Minibinder design against Gluconobacter oxydans RsmG

The target was ribosomal RNA small subunit methyltransferase G (RsmG) from Gluconobacter oxydans, an enzyme that methylates ribosomal RNA; the chain used may be one domain of it. All the structures and binding outcomes on this page were computed, and none was measured.

Target sequence: MTTVSRETHERLERFADLLVQWNAKINLVSPRDIAQLWPRHIEDSLQLAELIPEGKTITDLGSGGGFPGIILAIATGNPVTLIESDQRKCAFLREAGRICEARVTVIAKRIEAASPPPADIITARALAPLNRLLEWARPLLKEDGFCLFLKGQKAQAELTEASADWHMSHSIIPSRTDPGGAIIKVSDFKRVV

The starting design was a 63-residue minibinder.

Starting design: MTDPERLRALWRRLWHNPNDPDLIDQFVEVYERIAAADPDSEAARIYRGLYGVFKEARDERRQ

Structure prediction before any mutation:
Amino acid sequence: MTTVSRETHERLERFADLLVQWNAKINLVSPRDIAQLWPRHIEDSLQLAELIPEGKTITDLGSGGGFPGIILAIATGNPVTLIESDQRKCAFLREAGRICEARVTVIAKRIEAASPPPADIITARALAPLNRLLEWARPLLKEDGFCLFLKGQKAQAELTEASADWHMSHSIIPSRTDPGGAIIKVSDFKRVV
Amino acid sequence: MTDPERLRALWRRLWHNPNDPDLIDQFVEVYERIAAADPDSEAARIYRGLYGVFKEARDERRQ
Repeated sequence: MTTVSRETHERLERFADLLVQWNAKINLVSPRDIAQLWPRHIEDSLQLAELIPEGKTITDLGSGGGFPGIILAIATGNPVTLIESDQRKCAFLREAGRICEARVTVIAKRIEAASPPPADIITARALAPLNRLLEWARPLLKEDGFCLFLKGQKAQAELTEASADWHMSHSIIPSRTDPGGAIIKVSDFKRVV
Repeated sequence: MTDPERLRALWRRLWHNPNDPDLIDQFVEVYERIAAADPDSEAARIYRGLYGVFKEARDERRQ
């Protein structure tokens, strides 16, 4: 179980309470995900925070109910841009940022239409196949930046498939909270041809 | 402590122990009292999805 400061823990508690309240009205996450909120979804996101240097900017793709983007903003204190196209989810994300005192900016657009400044780090959780995530991330990432993607058991297969279309430096980091899950770290990537 | 306050406190304990059978049983019992009094109350609406998950787990345990 990840150790965080008392202040970070209190902000995560505010987030958890807010999520349950809003989920009753707008279906941010499934009831089963809410039942496993802390040992799964919060802890999975906290693993990414350990890989993020102080002071780096983050853009989170398809932020949904705030995973990992809101958790990262709370845990790292770093500025996080959240890209989410659903207006109701964006309203939740803005309120979560305010209540949790997190440094977040919400862009209520499809990823392809969002034009934030390039970030040091791009994150996403199970949003799309790796090929698609790399297509979205390339224009949004600084030249010396890297991506952190939360993936399930198919992480290696997705890397193999993506290698046909992308030159990249990469690693797979096993999840400490999901036995079948992994973090894919990608840097120095560009499309073949 | 009101039943809605009790339910929220049980939920906060379940954050770190989501499979604890005693906490699950208490959550289900308190929710059912709240819903019996008013199924459209704020607490009943907020926790209805969680009730479904924990009720299923309780029922499976008792088979």

In its predicted pose, the binder laid helix 1 and helix 3 against a helical surface of the target. Helix 1 carried most of the charge: R8 and R12 formed salt bridges with the target's D17, and R12 also paired with E13. Between them, W11 sat against V20, I34 and A35. Further along, W15 covered E13, A16, D17 and W38, H16 rested on W38, and P18, in the loop after the helix, touched Q36 and P39. Helix 3 was greasier. I46 and Y47 met V20, L50 met I34 and A35, V53 lay against P31, R32 and A35, and F54 reached A35. E56 closed the far end with a salt bridge to R32. The target patch was therefore mixed, with acidic residues (E13, D17) beside a hydrophobic strip (V20, I34, A35) and a basic residue (R32) at one edge.

Trial 1 was the substitution Y47R. Y47, on helix 3, had its ring against the target's V20. If Y47R is made, binding to the target is likely to be poorer, so the starting design stayed as the incumbent. R47 kept only a faint contact with V20. A likely reason is that a charged side chain is a poor partner for a small hydrophobic one.

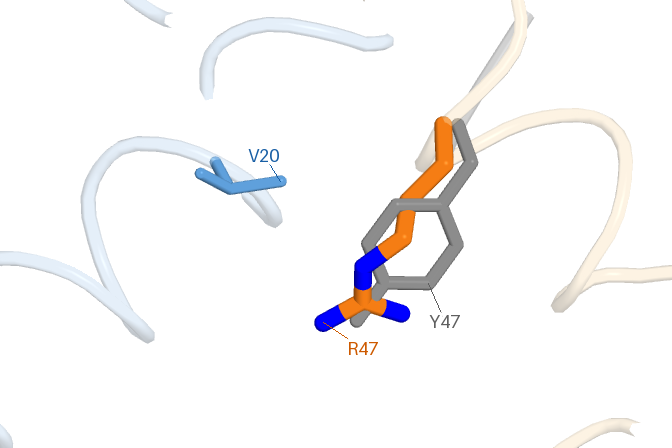
Close-up of Y47R, with the old side chain in gray, the new one in orange and the target's V20 in blue. Each close-up shows one of several predicted models, with close polar atoms joined by dashes; only those that persist from model to model count as bonds in the text.

Trial 2 was R45M. R45 sat at the start of the helix 3 contact surface and only grazed the target's A24. I'd call R45M a loser for binding the target, as predicted, and the incumbent was kept. M45 grazed A24 in much the same way, so the contacts don't explain the drop. It may be that a greasy side chain gained little here in exchange for the polar one it replaced.

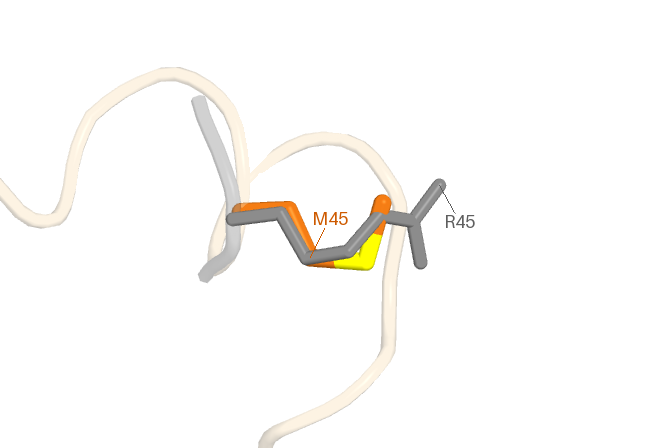
Close-up of R45M, where no target residue is close enough to be drawn.

Trial 3 was L50A. L50 was in the middle of helix 3, filling space against the target's I34 and A35. Predicted engagement of the target by the L50A variant waned sharply, and the incumbent stayed in place. A50 kept only a slight touch on I34. W11 shifted from A35 to A16, W15 lost D17 and P18 lost Q36. The likely reason is size: alanine is too small to replace leucine's hydrophobic contact.

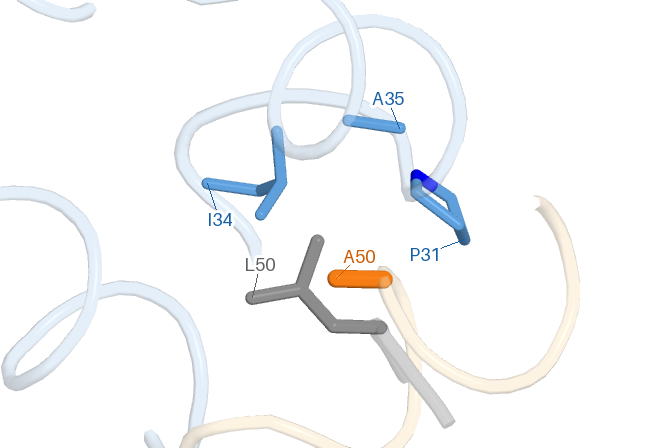
Close-up of L50A, with the target's P31, I34 and A35.

Trial 4 was F54W. F54, further along helix 3, had its ring on the target's A35. The interface with the target after F54W is plausibly as stable as before, and the incumbent was not replaced. W54 still covered A35, while W11 exchanged its contact with A35 for one with A16. One aromatic ring had replaced another on the same small residue, which may be why little changed.

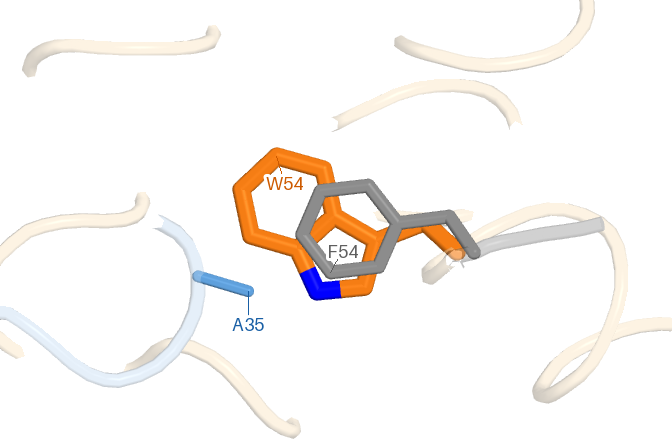
Close-up of F54W, with the target's A35.

Trial 5 combined R8K/R12K/R45H/G49F. R8 and R12 held the salt bridges to D17, with R12 also reaching E13. R45 and G49 made only marginal contacts, with A24 and P31 respectively. If R8K/R12K/R45H/G49F is made, binding to the target is likely to be poorer, and the incumbent carried on. K8 kept its salt bridge with D17, but K12 was left with weak contacts to E13 and D17. H45 settled on A24, F49 covered A24 and P31, and the side chain of R48 hydrogen-bonded to the backbone of A24. The weakened pairing at position 12 may have outweighed these gains, but four changes came together and none can be blamed alone.

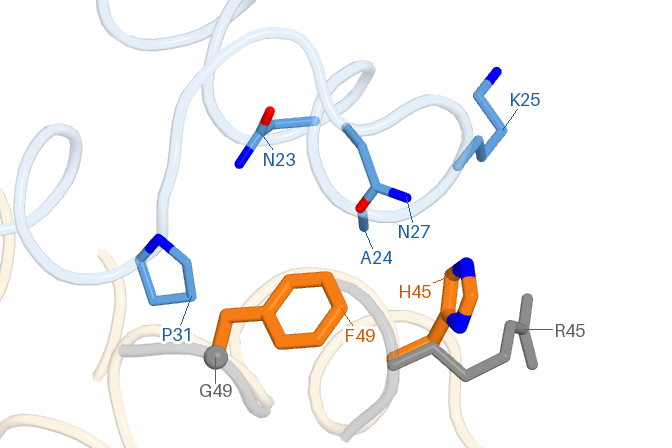
Close-up of G49F and R45H, with the target's N23, A24, K25, N27 and P31.

Trial 6 was F54Y, at the position already tried as tryptophan. In the incumbent, F54 still lay on A35. I'd call F54Y a winner for binding the target, on prediction, and it became the new incumbent. Y54 made the same contact with A35 as phenylalanine had. The contacts therefore don't explain the improvement.

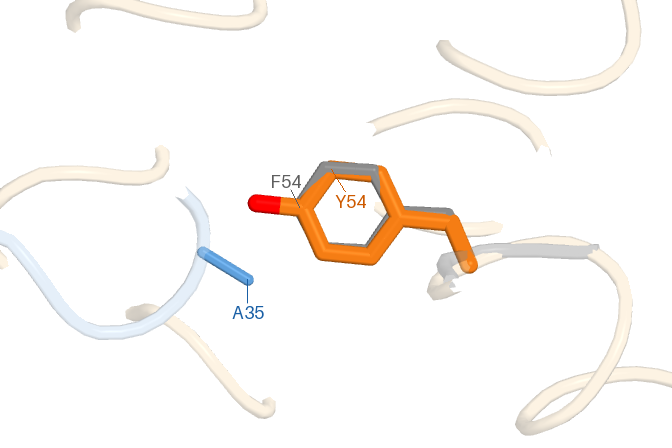
Close-up of F54Y, with the target's A35.

Trial 7 was W15R. W15, near the end of helix 1, spread over the target's E13, A16, D17 and W38. Predicted engagement of the target by the W15R variant intensified, and W15R was carried forward in the new incumbent. R15 formed salt bridges with both E13 and D17 while still covering A16 and W38, and its backbone hydrogen-bonded to the backbone of W38. H16 gained a hydrogen bond to E13 but lost a contact with the target's M1, and R12 kept D17 but gave up E13. The likely reason is charge: a positive side chain suits a spot flanked by two acids.

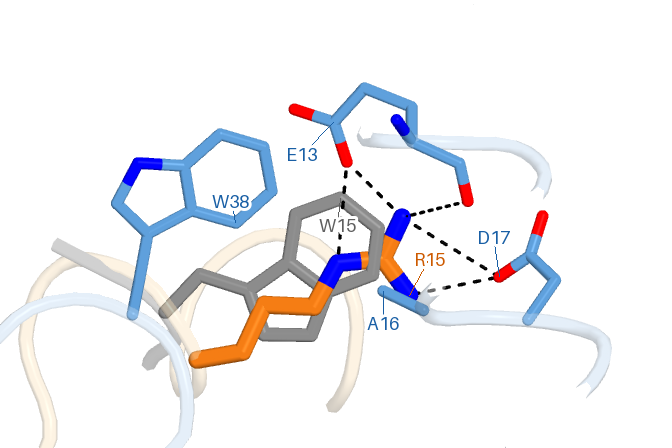
Close-up of W15R, with the target's E13, A16, D17 and W38.

Trial 8 combined R8Q/D22E/G52P/R58L. None of the four residues had a steady contact with the target in the incumbent; by this stage even R8 had lost its hold on D17. The interface with the target after R8Q/D22E/G52P/R58L is plausibly less stable, and the incumbent remained. None of the new residues made a steady contact either, so the interface doesn't explain the result. Proline is often disruptive within a helix, which makes G52P a possible cause, but the trial doesn't isolate it.

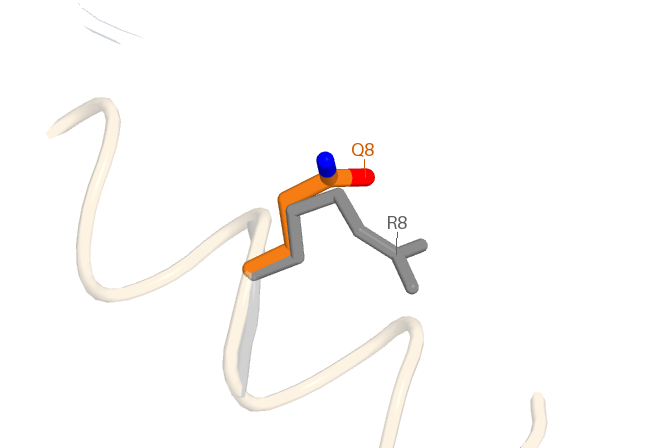
Close-up of R8Q, where no target residue is close enough to be drawn.

Trial 9 was Q63R, at the last residue of the binder, in a loop with no steady target contact. If Q63R is made, binding to the target is likely to be comparable, and the incumbent was left as it was. R63 made no steady contact either. The simplest inference is that this end lies too far from the target to matter much.

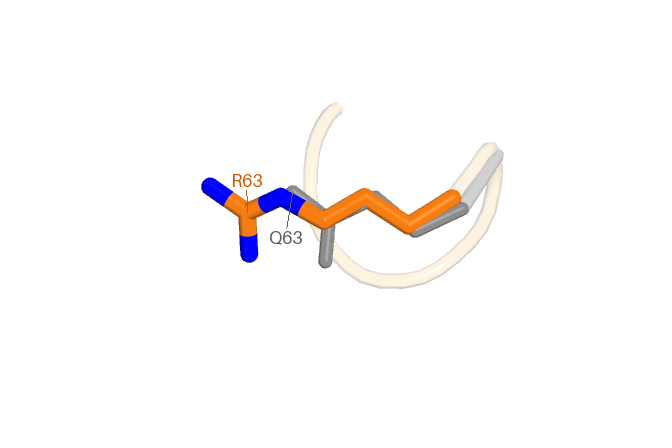
Close-up of Q63R, where no target residue is close enough to be drawn.

Trial 10 combined W11M/R15W/G49A/L50Q. In the incumbent, W11 was buried against the target's V20, I34 and L37. R15 held E13 and D17, L50 covered I34 and A35, and G49 merely brushed P31. I'd call W11M/R15W/G49A/L50Q a clear loser for binding the target, as modelled, and the incumbent held. M11 was left with a faint touch on D17, and W15 lost both salt bridges. Q50 gained hydrogen bonds to N23 and to the backbone of V20 and A24, but kept only I34 from the old hydrophobic contact. A49 reached A24, R12 regained E13, and I46 and Y47 both came off V20. Lost hydrophobic cover and lost charge pairing both fit the result, though their shares can't be separated.

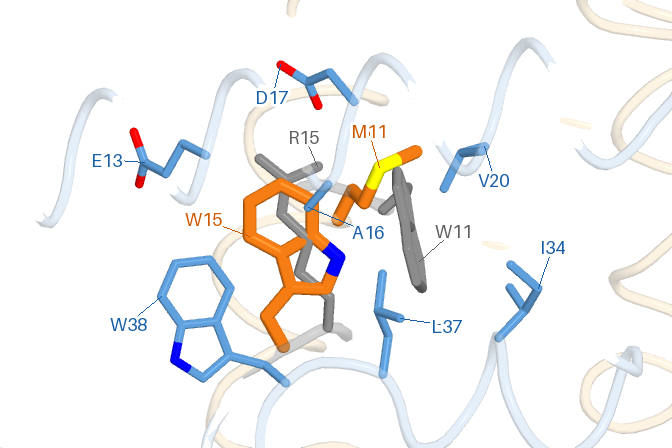
Close-up of R15W and W11M, with the target's E13, A16, D17, V20, I34, L37 and W38.

Trial 11 combined R8M/I34V/Y47F/E60R. Of these binder residues, only Y47 had a steady target contact, with V20. Predicted engagement of the target by the R8M/I34V/Y47F/E60R variant intensified, and all four substitutions were carried into the new incumbent. F47 stayed on V20, and M8 lightly touched D17, V20 and Q21. The binder's V34 and R60 made no steady contact, and R15 lost its backbone hydrogen bond with W38. A purely hydrophobic ring suits V20, but the trial doesn't show which substitution helped.

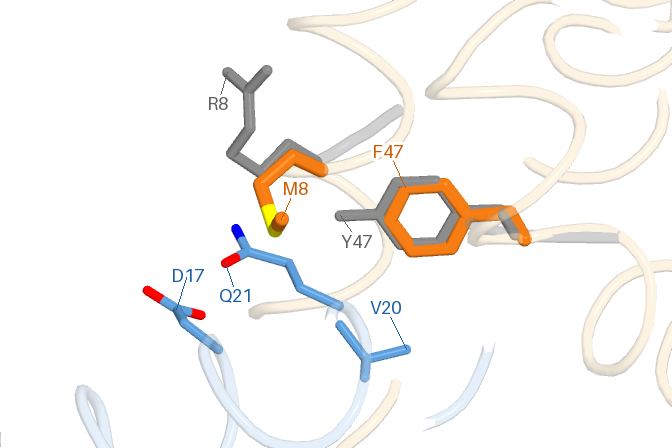
Close-up of Y47F and R8M, with the target's D17, V20 and Q21.

Trial 12 combined R15M/H16Y/P18V/I46Y. In the incumbent, R15 made salt bridges with E13 and D17, its side chain hydrogen-bonded to the backbone of E13, and it covered A16 and W38. H16 hydrogen-bonded to E13 and lay on W38, P18 touched Q36 and P39, and I46 touched V20 and Q21. The interface with the target after R15M/H16Y/P18V/I46Y is plausibly far less stable, and the incumbent was retained. M15 kept A16 and W38 but neither acid. Y16 gained H9 and held on to E13 and W38, V18 lost Q36, Y46 lost V20, and R12 picked up E13. The loss of R15's charge is a reasonable suspect, but not an isolated one.

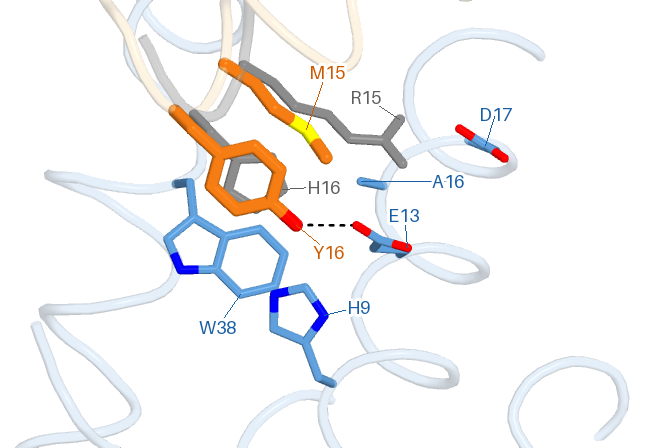
Close-up of R15M and H16Y, with the target's H9, E13, A16, D17 and W38.

Trial 13 was Y54I. Y54 had its ring on the target's A35. If Y54I is made, binding to the target is likely to be comparable, and the incumbent was unchanged. I54 had no steady target contact, and P18 lost Q36. That suggests the contact with A35 contributed little by itself.

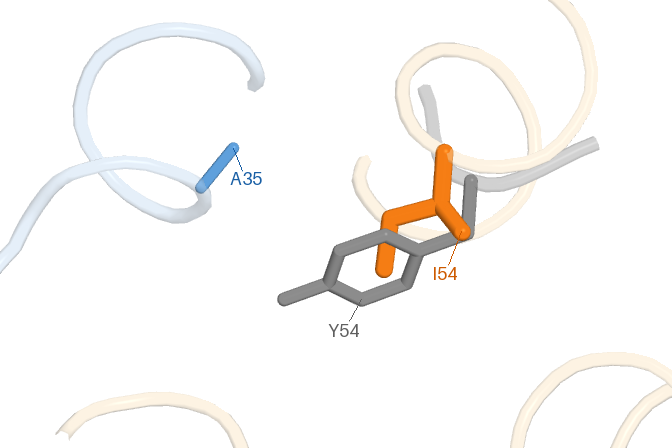
Close-up of Y54I, with the target's A35.

Trial 14 was R12E. R12, on helix 1, held a salt bridge with the target's D17. I'd call R12E a heavy loser for binding the target, by prediction, and the incumbent stood. The model did not settle on a reliable bound arrangement, so there were no new contacts to compare. Reversing the charge beside D17 and E13 would be expected to replace attraction with repulsion.

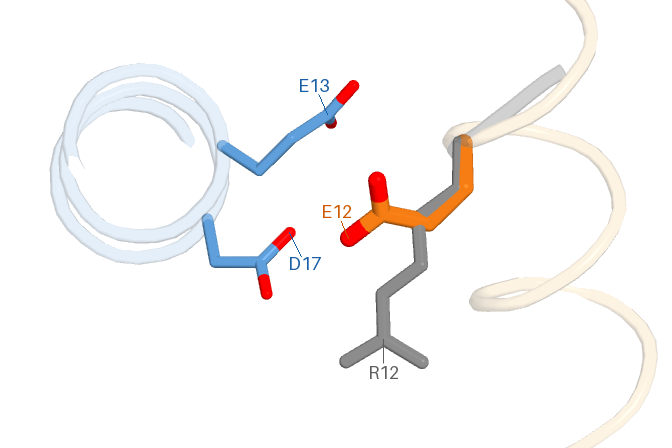
Close-up of R12E, laid onto the earlier design's pose, with the target's E13 and D17.

Trial 15 combined R12N/R15W/H16N/L50A. In the incumbent, R12 paired with D17, R15 with E13 and D17, H16 bridged E13 and W38, and L50 covered I34 and A35. Predicted engagement of the target by the R12N/R15W/H16N/L50A variant waned drastically, leaving the incumbent in place. Again no dependable bound pose emerged. The set removed two positive charges and a large hydrophobic side chain, which fits the collapse without dividing the blame.

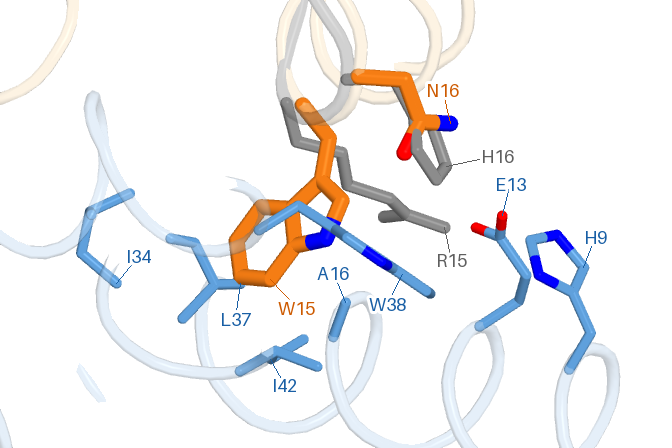
Close-up of R15W and H16N, laid onto the earlier design's pose, with the target's H9, E13, A16, I34, L37, W38 and I42.

Trial 16 was R15A, testing alone the arginine that held E13 and D17 and covered A16 and W38. The interface with the target after R15A is plausibly far less stable, and the incumbent was kept. A15 retained only a hydrogen bond between its backbone and that of W38. P18 lost Q36, F47 lost V20 and Y54 lost A35. The likely reason is that alanine has neither the charge to pair with the two acids nor the length to cover their neighbors.

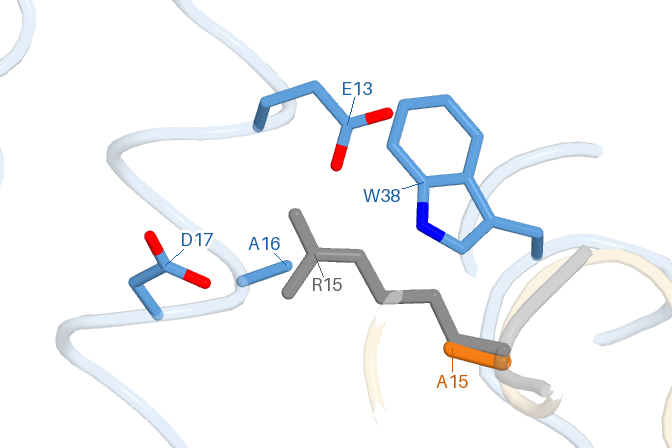
Close-up of R15A, with the target's E13, A16, D17 and W38.

Trial 17 was R45H. R45 still only skimmed A24. If R45H is made, binding to the target is likely to be comparable, and the incumbent was not displaced. H45 lay on A24 and its side chain hydrogen-bonded to that residue's backbone. The added contacts brought no predicted gain, perhaps because this spot is at the margin of the interface.

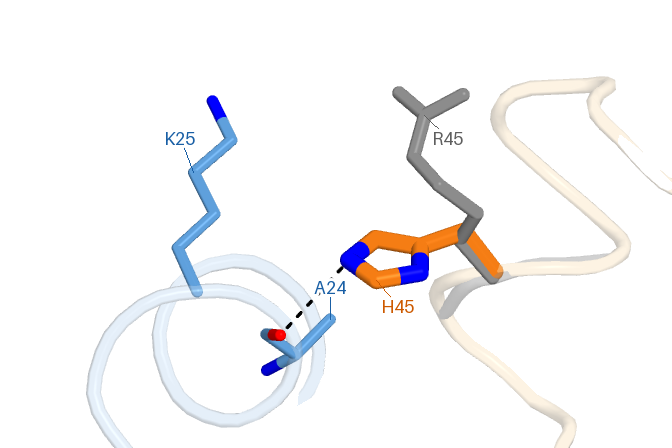
Close-up of R45H, with the target's A24 and K25.

Trial 18 combined R12Q/I46V/L50T/E56R. R12 paired with D17, I46 touched V20 and Q21, L50 covered I34 and A35, and E56 formed a salt bridge with the target's R32. I'd call R12Q/I46V/L50T/E56R a severe loser for binding the target, as computed, and the incumbent was again retained. No trustworthy bound pose was found. E56R would set positive against positive at R32, and R12Q would give up a charge facing D17, but the four effects can't be told apart.

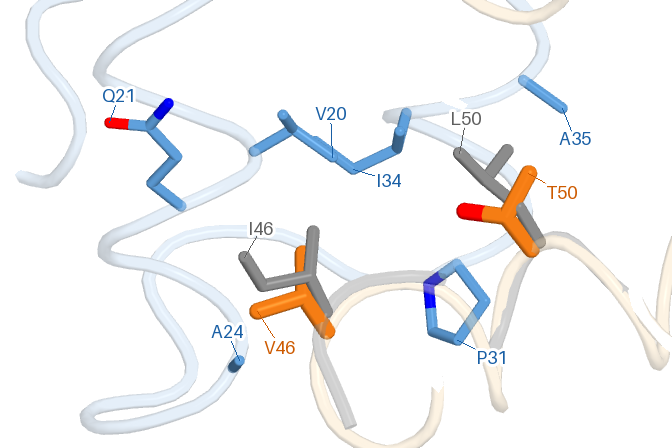
Close-up of L50T and I46V, laid onto the earlier design's pose, with the target's V20, Q21, A24, P31, I34 and A35.

The best design overall was the variant from trial 11, which carried R8M, W15R, I34V, Y47F, F54Y and E60R relative to the start. It was predicted to bind far better than the starting design, with a confidently modelled interface.

Final design: MTDPERLMALWRRLRHNPNDPDLIDQFVEVYERVAAADPDSEAARIFRGLYGVYKEARDRRRQ

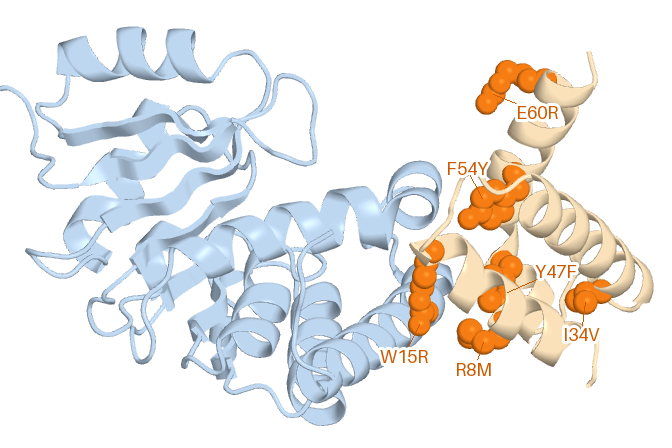
The whole final complex, with the target in pale blue, the binder in pale orange and the side chains that differ from the start as orange spheres.

For this target, the predictions favor a binder that matches charge on helix 1 and hydrophobic bulk on helix 3. Positions 12 and 15 want positive side chains facing the target's D17 and E13. The single substitutions R12E and R15A were both predicted to be very costly, and arginine at 15 was favored over the original tryptophan. Lysine at 12 paired less well, though it was only tried alongside other changes. Position 50 wants a bulky hydrophobic side chain against I34 and A35: alanine alone was strongly disfavored, and glutamine and threonine appeared only in combinations that did badly. Position 47 favors an aromatic ring on V20 and not a charge, though the step from tyrosine to phenylalanine was never tested by itself. W11 appears to fill the hydrophobic strip and E56 to answer R32, but each was changed only in a group, so their importance is likely and not shown. The same doubt applies to H16, P18 and I46, and V53 was never varied. Position 54 is forgiving, and position 45 accepted histidine but not methionine. What the predictions advise against is acid near E13 and D17, small side chains at 15 and 50, and reliance on added contacts at the edge, which did not reliably bring better predicted binding.